A nanobody against a bacterial CheW-like domain

The surface that this nanobody covers on its target, a bacterial CheW-like domain-containing protein, is built from strands, loops and a little helix. It is largely nonpolar, with arginines among its charged residues. All structures and binding effects described here are computed predictions rather than measurements.

Target sequence: MVEETDTPEGNRETPEEEYATPDLRACTFSVGERVYSVDMEYLRGVAELTEVVPLPLSPAYVEGIAPLRGSAVPVVNLAVLKETPEEKAPERWLIVLEVEREFLGIAVNEMPDLSEDYKGEFIDVPEFFETYRVR

Starting nanobody sequence: EVQLVESGGGLVQPGGSLTLSCAASGFTILFMDLAWYRQAPGKKRELVAGIEYDYRTNYMDSVKGRFTISRDNAKNSVYLQMNSLRAEDTAVYYCAATERLPDGEEYWGQGTLVTVSS

The two are predicted to dock like this:
């Protein structure tokens, strides 16, 4: 009794490609002379910060609300929050974070970067939301 | 000016290979999801391959194992390596870039024609 079995052909990626896929874990950004990082798990996106609508009676570290179509994102000025002096640049970026369908934005003067390693001060995003969310 | 510009299309024999390129200008692709779509005459546009900002990839079933999407963030470009081409791969190929934000911007190129014929 003879059994023959076909060897299954697996899905085959391009075999001549030797690129290493980066293992990006962190969004890294600067505020003043300090560097911070957050887990990419909480990063929804990065946008040019074009309009901030002031929010009366908010803490000094809240610049206001940035309108994103269908959403309003509170904008945190981390320089104020961390007491690290920094003047607002003429063109700024908003790092949009999401936890449990709520958004919070960090305004930065320079475009953030994506990296494999955490750099500078790590910000625990869920803890950051609980501490500084705008209600 | 915001643009996506495709190149690398042309006429190729069945079983041949082509590399499509798409260069972005006026914006960075770093935080965007990128894709190649194609549209054959009289057909609806269909997603061919996608590559997310964290390099996760996806492919339509008929091109899996033959096509490879890649991105080069330093060159602000996305590529489609097409191997073992077949007549049914004949189409205009479009590059697209999509912001991950709620209702984010979506950018499209003008397309490049790929013809697979003897």
């Amino acid at each position: 009794m003879v059994e023959e079995t076909d060897t299954p052909e697996g899905n085959r990626e391009t075999p001549e490609e030797e690129y290493a896929t980066p293992d990006l874990r962190a969004c890294t950004f600067s505020v003043g002379e300090r560097v911070y990082s957050v887990d990419m798990e909480y990063l929804r996106g990065v946008a040019e910060l074009t309009e901030v609508v002031p929010l009366p009676l908010s803490p000094a570290y809240v610049e206001g609300i940035a309108p994103l179509r269908g959403s309003a994102v509170p904008v945190v000025n981390l320089a104020v929050l961390k007491e690290t002096p920094e003047e607002k640049a003429p063109e700024r970026w908003l790092i949009v974070l999401e936890v449990e369908r709520e958004f919070l934005g960090i305004a930065v003067n320079e475009m953030p970067d994506l990296s494999e390693d955490y750099k500078g001060e790590f910000i625990d995003v869920p803890e950051f939301f609980e501490t500084y969310r705008v209600r | 000016e915001v643009q996506l510009v495709e190149s690398g299309g042309g006429l190729v024999q069945p079983g041949g290979s082509l590399t499509l390129s798409c260069a972005a200008s006026g914006f960075t692709i770093l935080f965007m999801d990128l894709a190649w779509y194609r549209q054959a005459p009289g057909k609806k546009r269909e997603l061919v391959a996608g590559i997310e900002y964290d390099y996760r990839t996806n492919y339509m079933d008929s091109v899996k194992g033959r096509f490879t999407i890649s991105r080069d963030n330093a060159k602000n470009s996305v590529y489609l390596q097409m191997n073992s081409l077949r007549a049914e791969d004949t189409a205009v190929y479009y590059c697209a870039a999509t912001e991950r934000l709620p209702d984010g911007e979506e950018y499209w190129g003008q397309g490049t024609l790929v013809t697979v014929s003897s």

Each mutant is made from the best design so far, initially the starting nanobody. Swapped into that design, methionine in place of Tyr53 boosts predicted binding. The CDR2 tyrosine lies against the target's Met40, Leu43 and Leu114, and methionine keeps the leucine contacts. Shedding a polar hydroxyl may suit this greasy patch. Met53 is carried forward.

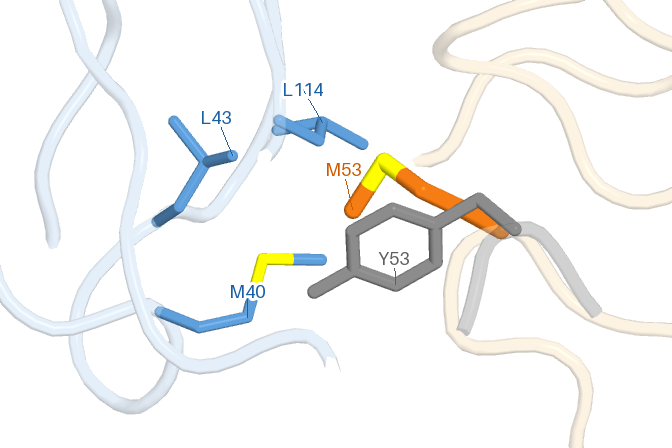
Methionine (orange) in place of Tyr53 (gray), with target residues Met40, Leu43 and Leu114 in blue. Only one of the repeated predictions is pictured each time, with dashes for its possible hydrogen bonds; the text goes by what most predictions agree on, which may be fewer bonds.

Carrying alanine in place of Leu101 and tyrosine in place of Glu105, both in CDR3, the binder is greatly impaired in predicted binding. Leu101 rests on the target's Gly45 and Val96, whereas Glu105 has no lasting partner. The mutant cannot be placed reliably on the target; lost leucine packing is a plausible but unproven cause.

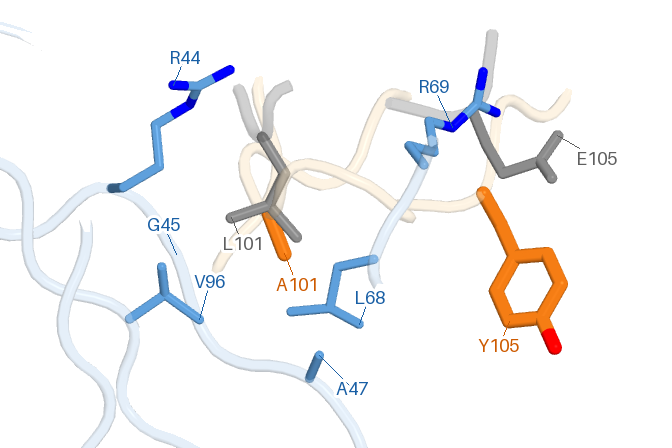
Alanine in place of Leu101 and tyrosine in place of Glu105, with target Gly45, Arg69 and Val96.

For binding to the target, glutamine in place of Leu101 with aspartate in place of Glu105 is predicted to be harmful. Glutamine still reaches the target's Val96 and trades Gly45 for Ala47, while binder position 105 stays unengaged. A polar amide probably suits this nonpolar spot less well than leucine.

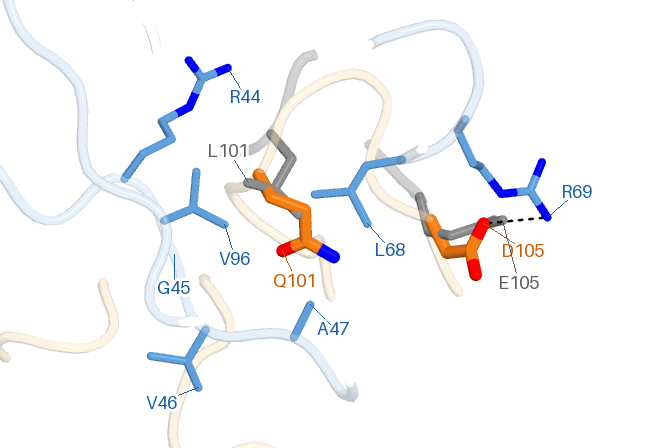
Glutamine in place of Leu101 and aspartate in place of Glu105, with target Gly45, Ala47 and Val96.

Versus the best design so far, a CDR1 mutant with lysine in place of Thr28 and isoleucine in place of Phe31 is expected to bind far worse. Thr28 touches the target's Met111, and the Phe31 ring spans its Val46, Met111, Pro112 and Leu114. No dependable bound arrangement emerges, so the lost ring, the added charge or both could be responsible.

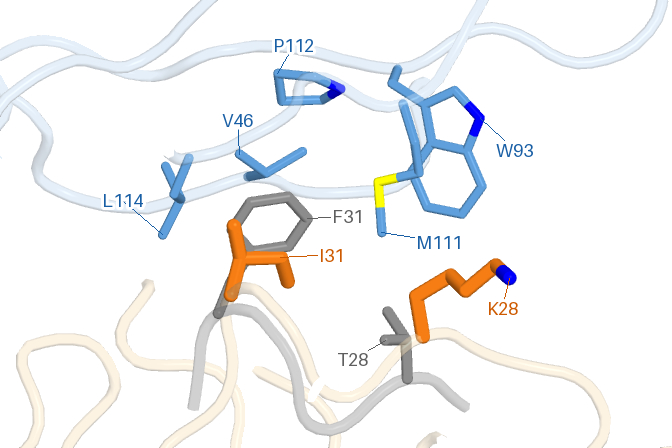
Lysine in place of Thr28 and isoleucine in place of Phe31, with target Val46, Met111, Pro112 and Leu114.

Methionine in place of Leu30 with glycine in place of Asp103 is predicted to leave the nanobody a better binder. In CDR1, methionine meets the target's Leu114 as leucine does. In CDR3, glycine all but gives up the aspartate's contact with target Arg69, and the binder's Arg100 gains a hydrogen bond to the backbone of target Arg44. A more flexible loop may permit that bond, but neither substitution can be credited alone. Both are kept.

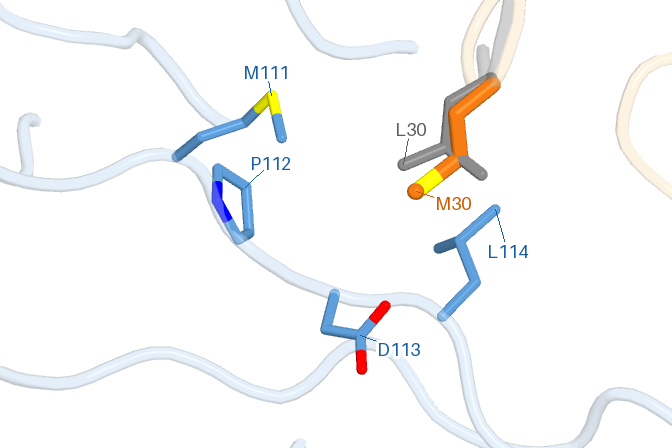
Methionine in place of Leu30, with target Met111, Pro112, Asp113 and Leu114.

Swapped into this new design, leucine in place of Phe31 and threonine in place of Tyr55 sharply impair predicted binding. Leucine retains the target's Val46 and Leu114 but loses Trp93, Met111 and Pro112. In CDR2, the tyrosine covers target Thr21, Pro22 and Leu24, while threonine reaches only Leu24. The binder shifts and loses the new Arg100 hydrogen bond. The smaller side chains seem to fill the surface less well.

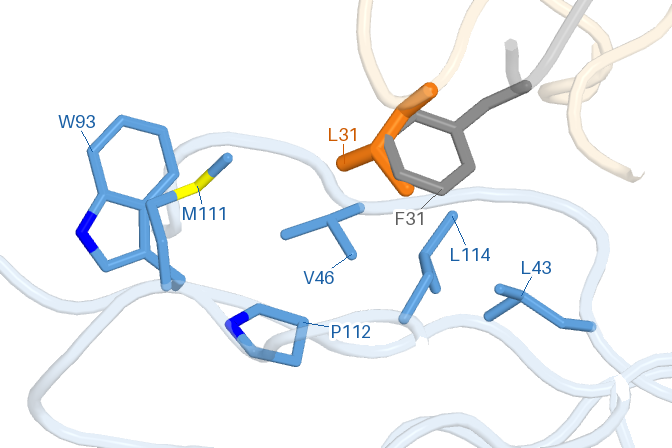
Leucine in place of Phe31, with target Val46, Trp93, Met111, Pro112 and Leu114.

Carrying tyrosine in place of Phe31 and proline in place of Arg100, the binder is severely impaired in modelled binding. Tyrosine keeps most of the ring's contacts, losing target Trp93 but hydrogen bonding to the backbone of target Pro112. Proline bonds to target Arg44 through its own backbone. These contacts do not explain so large a loss; burying a hydroxyl or stiffening CDR3 might.

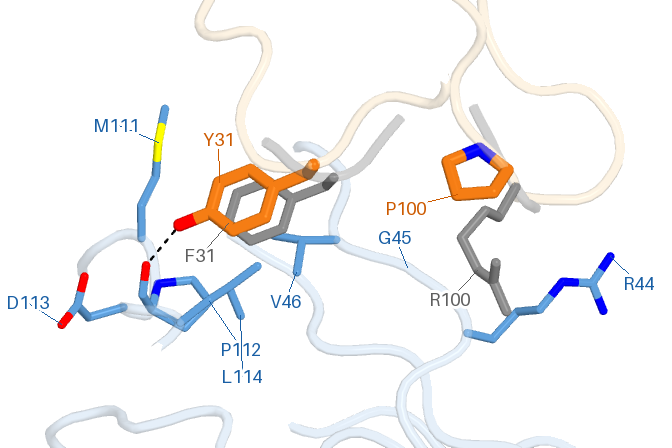
Tyrosine in place of Phe31 and proline in place of Arg100, with target Arg44, Val46, Pro112 and Leu114.

For binding to the target, tryptophan in place of Met53 is predicted to be of little consequence. It covers the same target residues, Met40, Leu43 and Leu114, and adds Gly45, while the binder's Arg100 loses its bond to the target backbone. The site apparently has room for a large hydrophobic group, but Met53 stays.

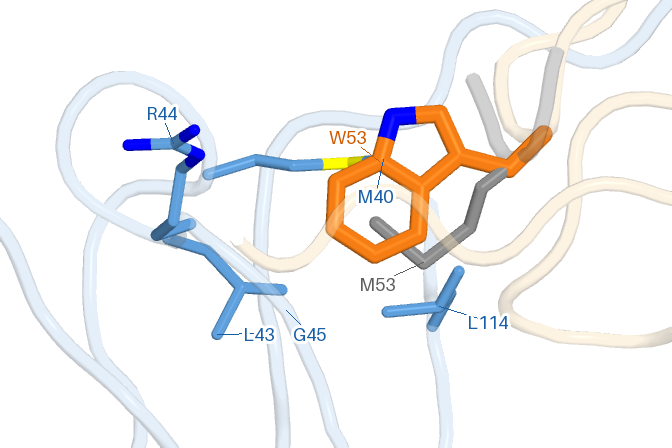
Tryptophan in place of Met53, with target Met40, Leu43, Gly45 and Leu114.

Versus the best design so far, the mutant with methionine in place of Phe31 and glycine in place of Arg100 is computed to bind far worse. It removes both the ring from the patch around target Val46 and the side chain that bonds to target Arg44. Its placement is too uncertain to show which loss matters more.

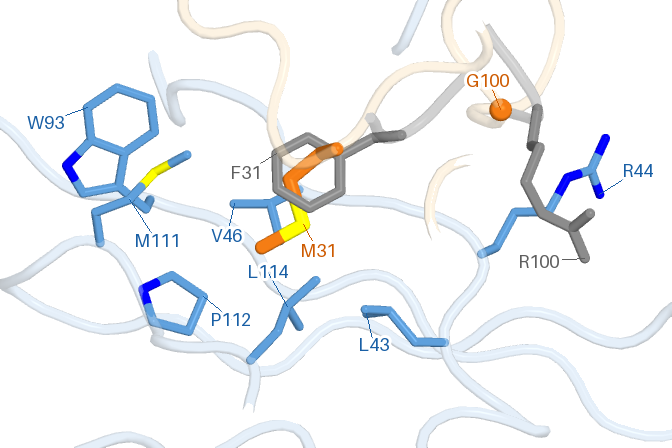
Methionine in place of Phe31 and glycine in place of Arg100, with target Arg44, Val46, Met111 and Leu114.

Aspartate in place of Glu99 with arginine in place of Glu105 is predicted to make a better binder. Glu99 only grazes the target's Ala47, but with the binder repositioned, the shorter aspartate forms a salt bridge with target Arg69. The binder's Arg105 also lies against Arg69, despite their like charges, as does its Leu101. Binder Asp54 gains target Met40, Met53 leaves target Leu114, and Arg100 exchanges its hydrogen bond for packing against target Arg44. The salt bridge may drive the gain, although the substitutions are not separated. Both are carried forward.

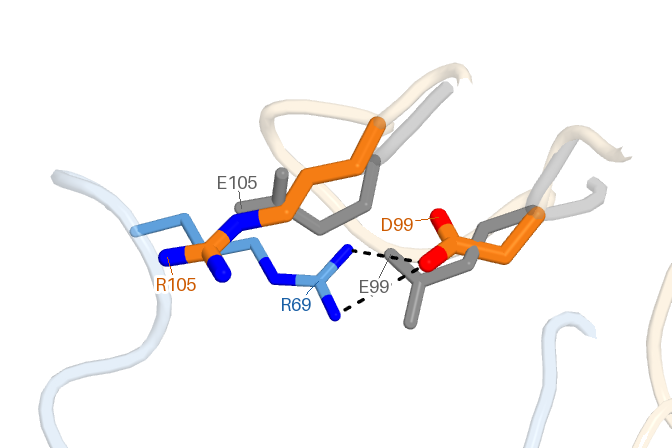
Aspartate in place of Glu99 and arginine in place of Glu105 beside target Arg69, with the old binder laid onto the new pose.

Swapped into that design, glutamine in place of Arg100 and aspartate in place of Arg105 hardly alter predicted binding. Each binder arginine sits near a target arginine. After a shift, Gln100 makes a backbone-to-backbone hydrogen bond with target Arg44, and Asp105 a salt bridge with target Arg69. The contacts leave unexplained why better-matched charges bring no gain, and the arginines remain.

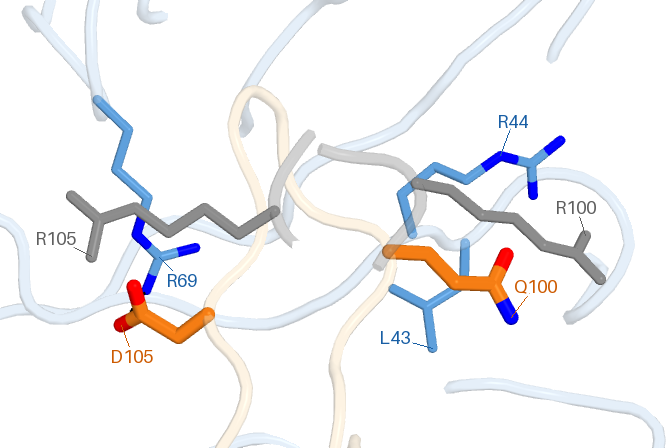
Glutamine in place of Arg100 and aspartate in place of Arg105, with target Leu43, Arg44 and Arg69.

Carrying valine in place of Tyr55, the binder is essentially unchanged in predicted binding. It shifts, and valine keeps the target's Thr21 and Leu24 while exchanging Pro22 for Asp23. The ring seems dispensable here, which points toward position 31 as the trouble in the earlier leucine and threonine mutant. Tyr55 is retained.

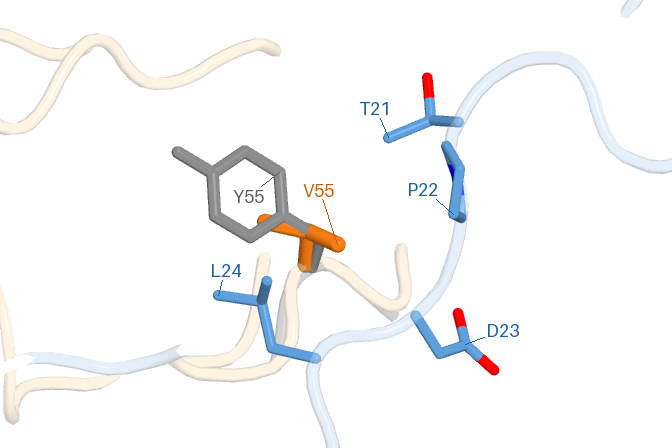
Valine in place of Tyr55 beside target Thr21, Pro22, Asp23 and Leu24, with the old binder laid onto the new pose.

For binding to the target, serine in place of Pro102 with aspartate in place of Arg105 is predicted to be very harmful. The CDR3 proline nestles against the target's Leu68, Ser71 and Phe103, whereas serine merely brushes Arg69. The binder moves, its Asp99 salt bridge breaks, and Asp105 finds no steady partner. Since Asp105 is tolerated alongside Gln100, losing the rigid, nonpolar proline is the likelier cause.

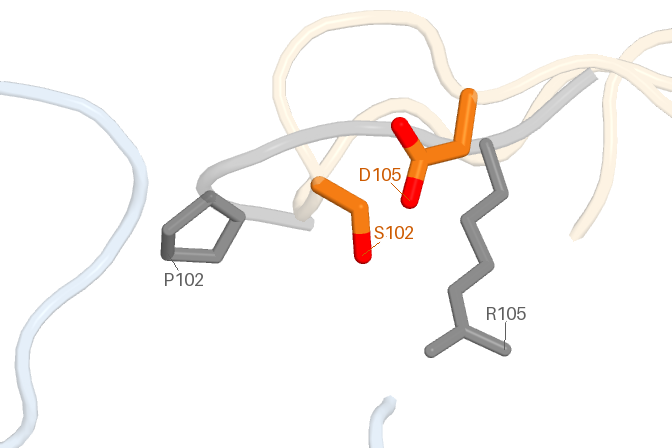
Serine in place of Pro102 and aspartate in place of Arg105, with the old binder laid onto the new pose.

Versus the best design so far, a CDR2 mutant with histidine in place of Met53 and leucine in place of Asp54 is expected to bind far worse. Methionine presses on the target's Met40 and Leu43, but histidine scarcely reaches Met40. Leucine, like the aspartate, contacts Met40. The more polar histidine may fit this patch poorly, though leucine could share the blame.

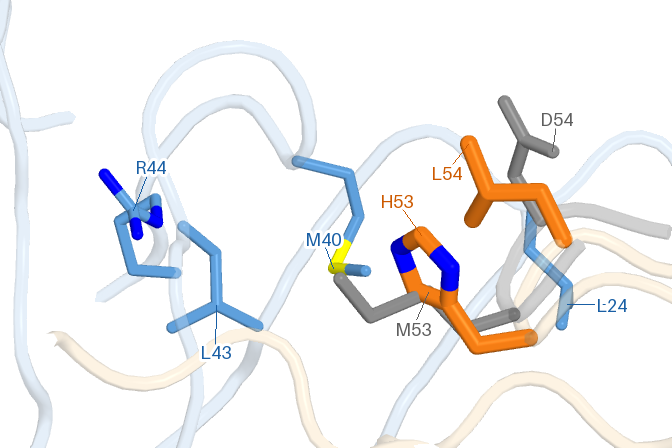
Histidine in place of Met53 and leucine in place of Asp54, with target Leu24, Met40, Leu43 and Arg44.

Asparagine in place of Tyr59 is predicted to leave binding about the same. Although the binder shifts, neither residue at this CDR2 position holds a steady contact with the target. The substitution is not kept.

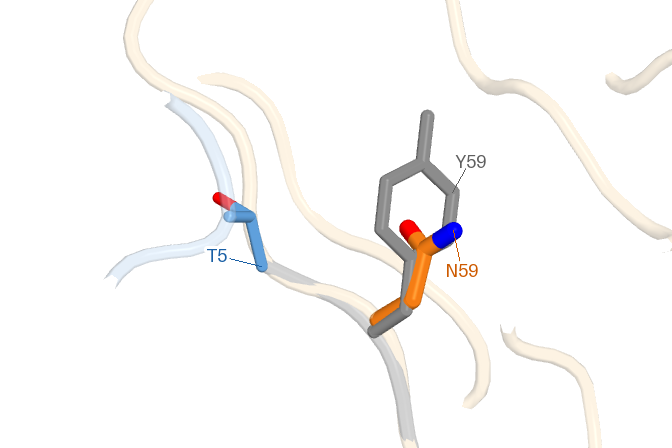
Asparagine in place of Tyr59, with target Thr5 and the old binder laid onto the new pose.

The best design overall differs from the start by Met30, Met53, Asp99, Gly103 and Arg105. It is predicted to bind far better, and its interface is modelled with confidence.

Final nanobody sequence: EVQLVESGGGLVQPGGSLTLSCAASGFTIMFMDLAWYRQAPGKKRELVAGIEMDYRTNYMDSVKGRFTISRDNAKNSVYLQMNSLRAEDTAVYYCAATDRLPGGREYWGQGTLVTVSS

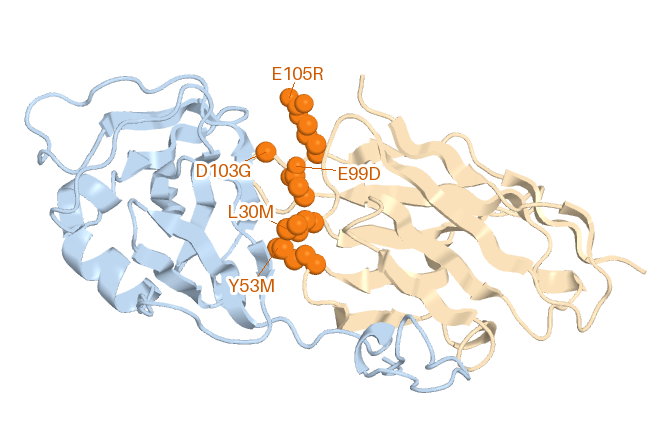
The final complex, with the target pale blue, the binder pale orange and side chains that differ from the start as orange spheres.

The predictions favor a binder that covers this target's nonpolar patches closely. They favor phenylalanine at 31 against target Val46, Met111, Pro112 and Leu114; leucine at 101 against target Gly45, Leu68 and Val96; and proline at 102 against target Leu68, Ser71 and Phe103. Methionine or tryptophan at 53 suits target Met40 and Leu43. Met30 with Gly103, and Asp99 with Arg105, are favored as pairs, the latter supplying a salt bridge to target Arg69.

Binder positions 55 and 59 allow some latitude, as do 100 and 105 when changed together to glutamine and aspartate. The predictions argue against replacing Phe31, even with tyrosine or an aliphatic residue, against small or polar replacements at 101 and 102, against proline or glycine at 100, and against histidine at 53 with leucine at 54. Each of these cautions rests on mutants with paired substitutions.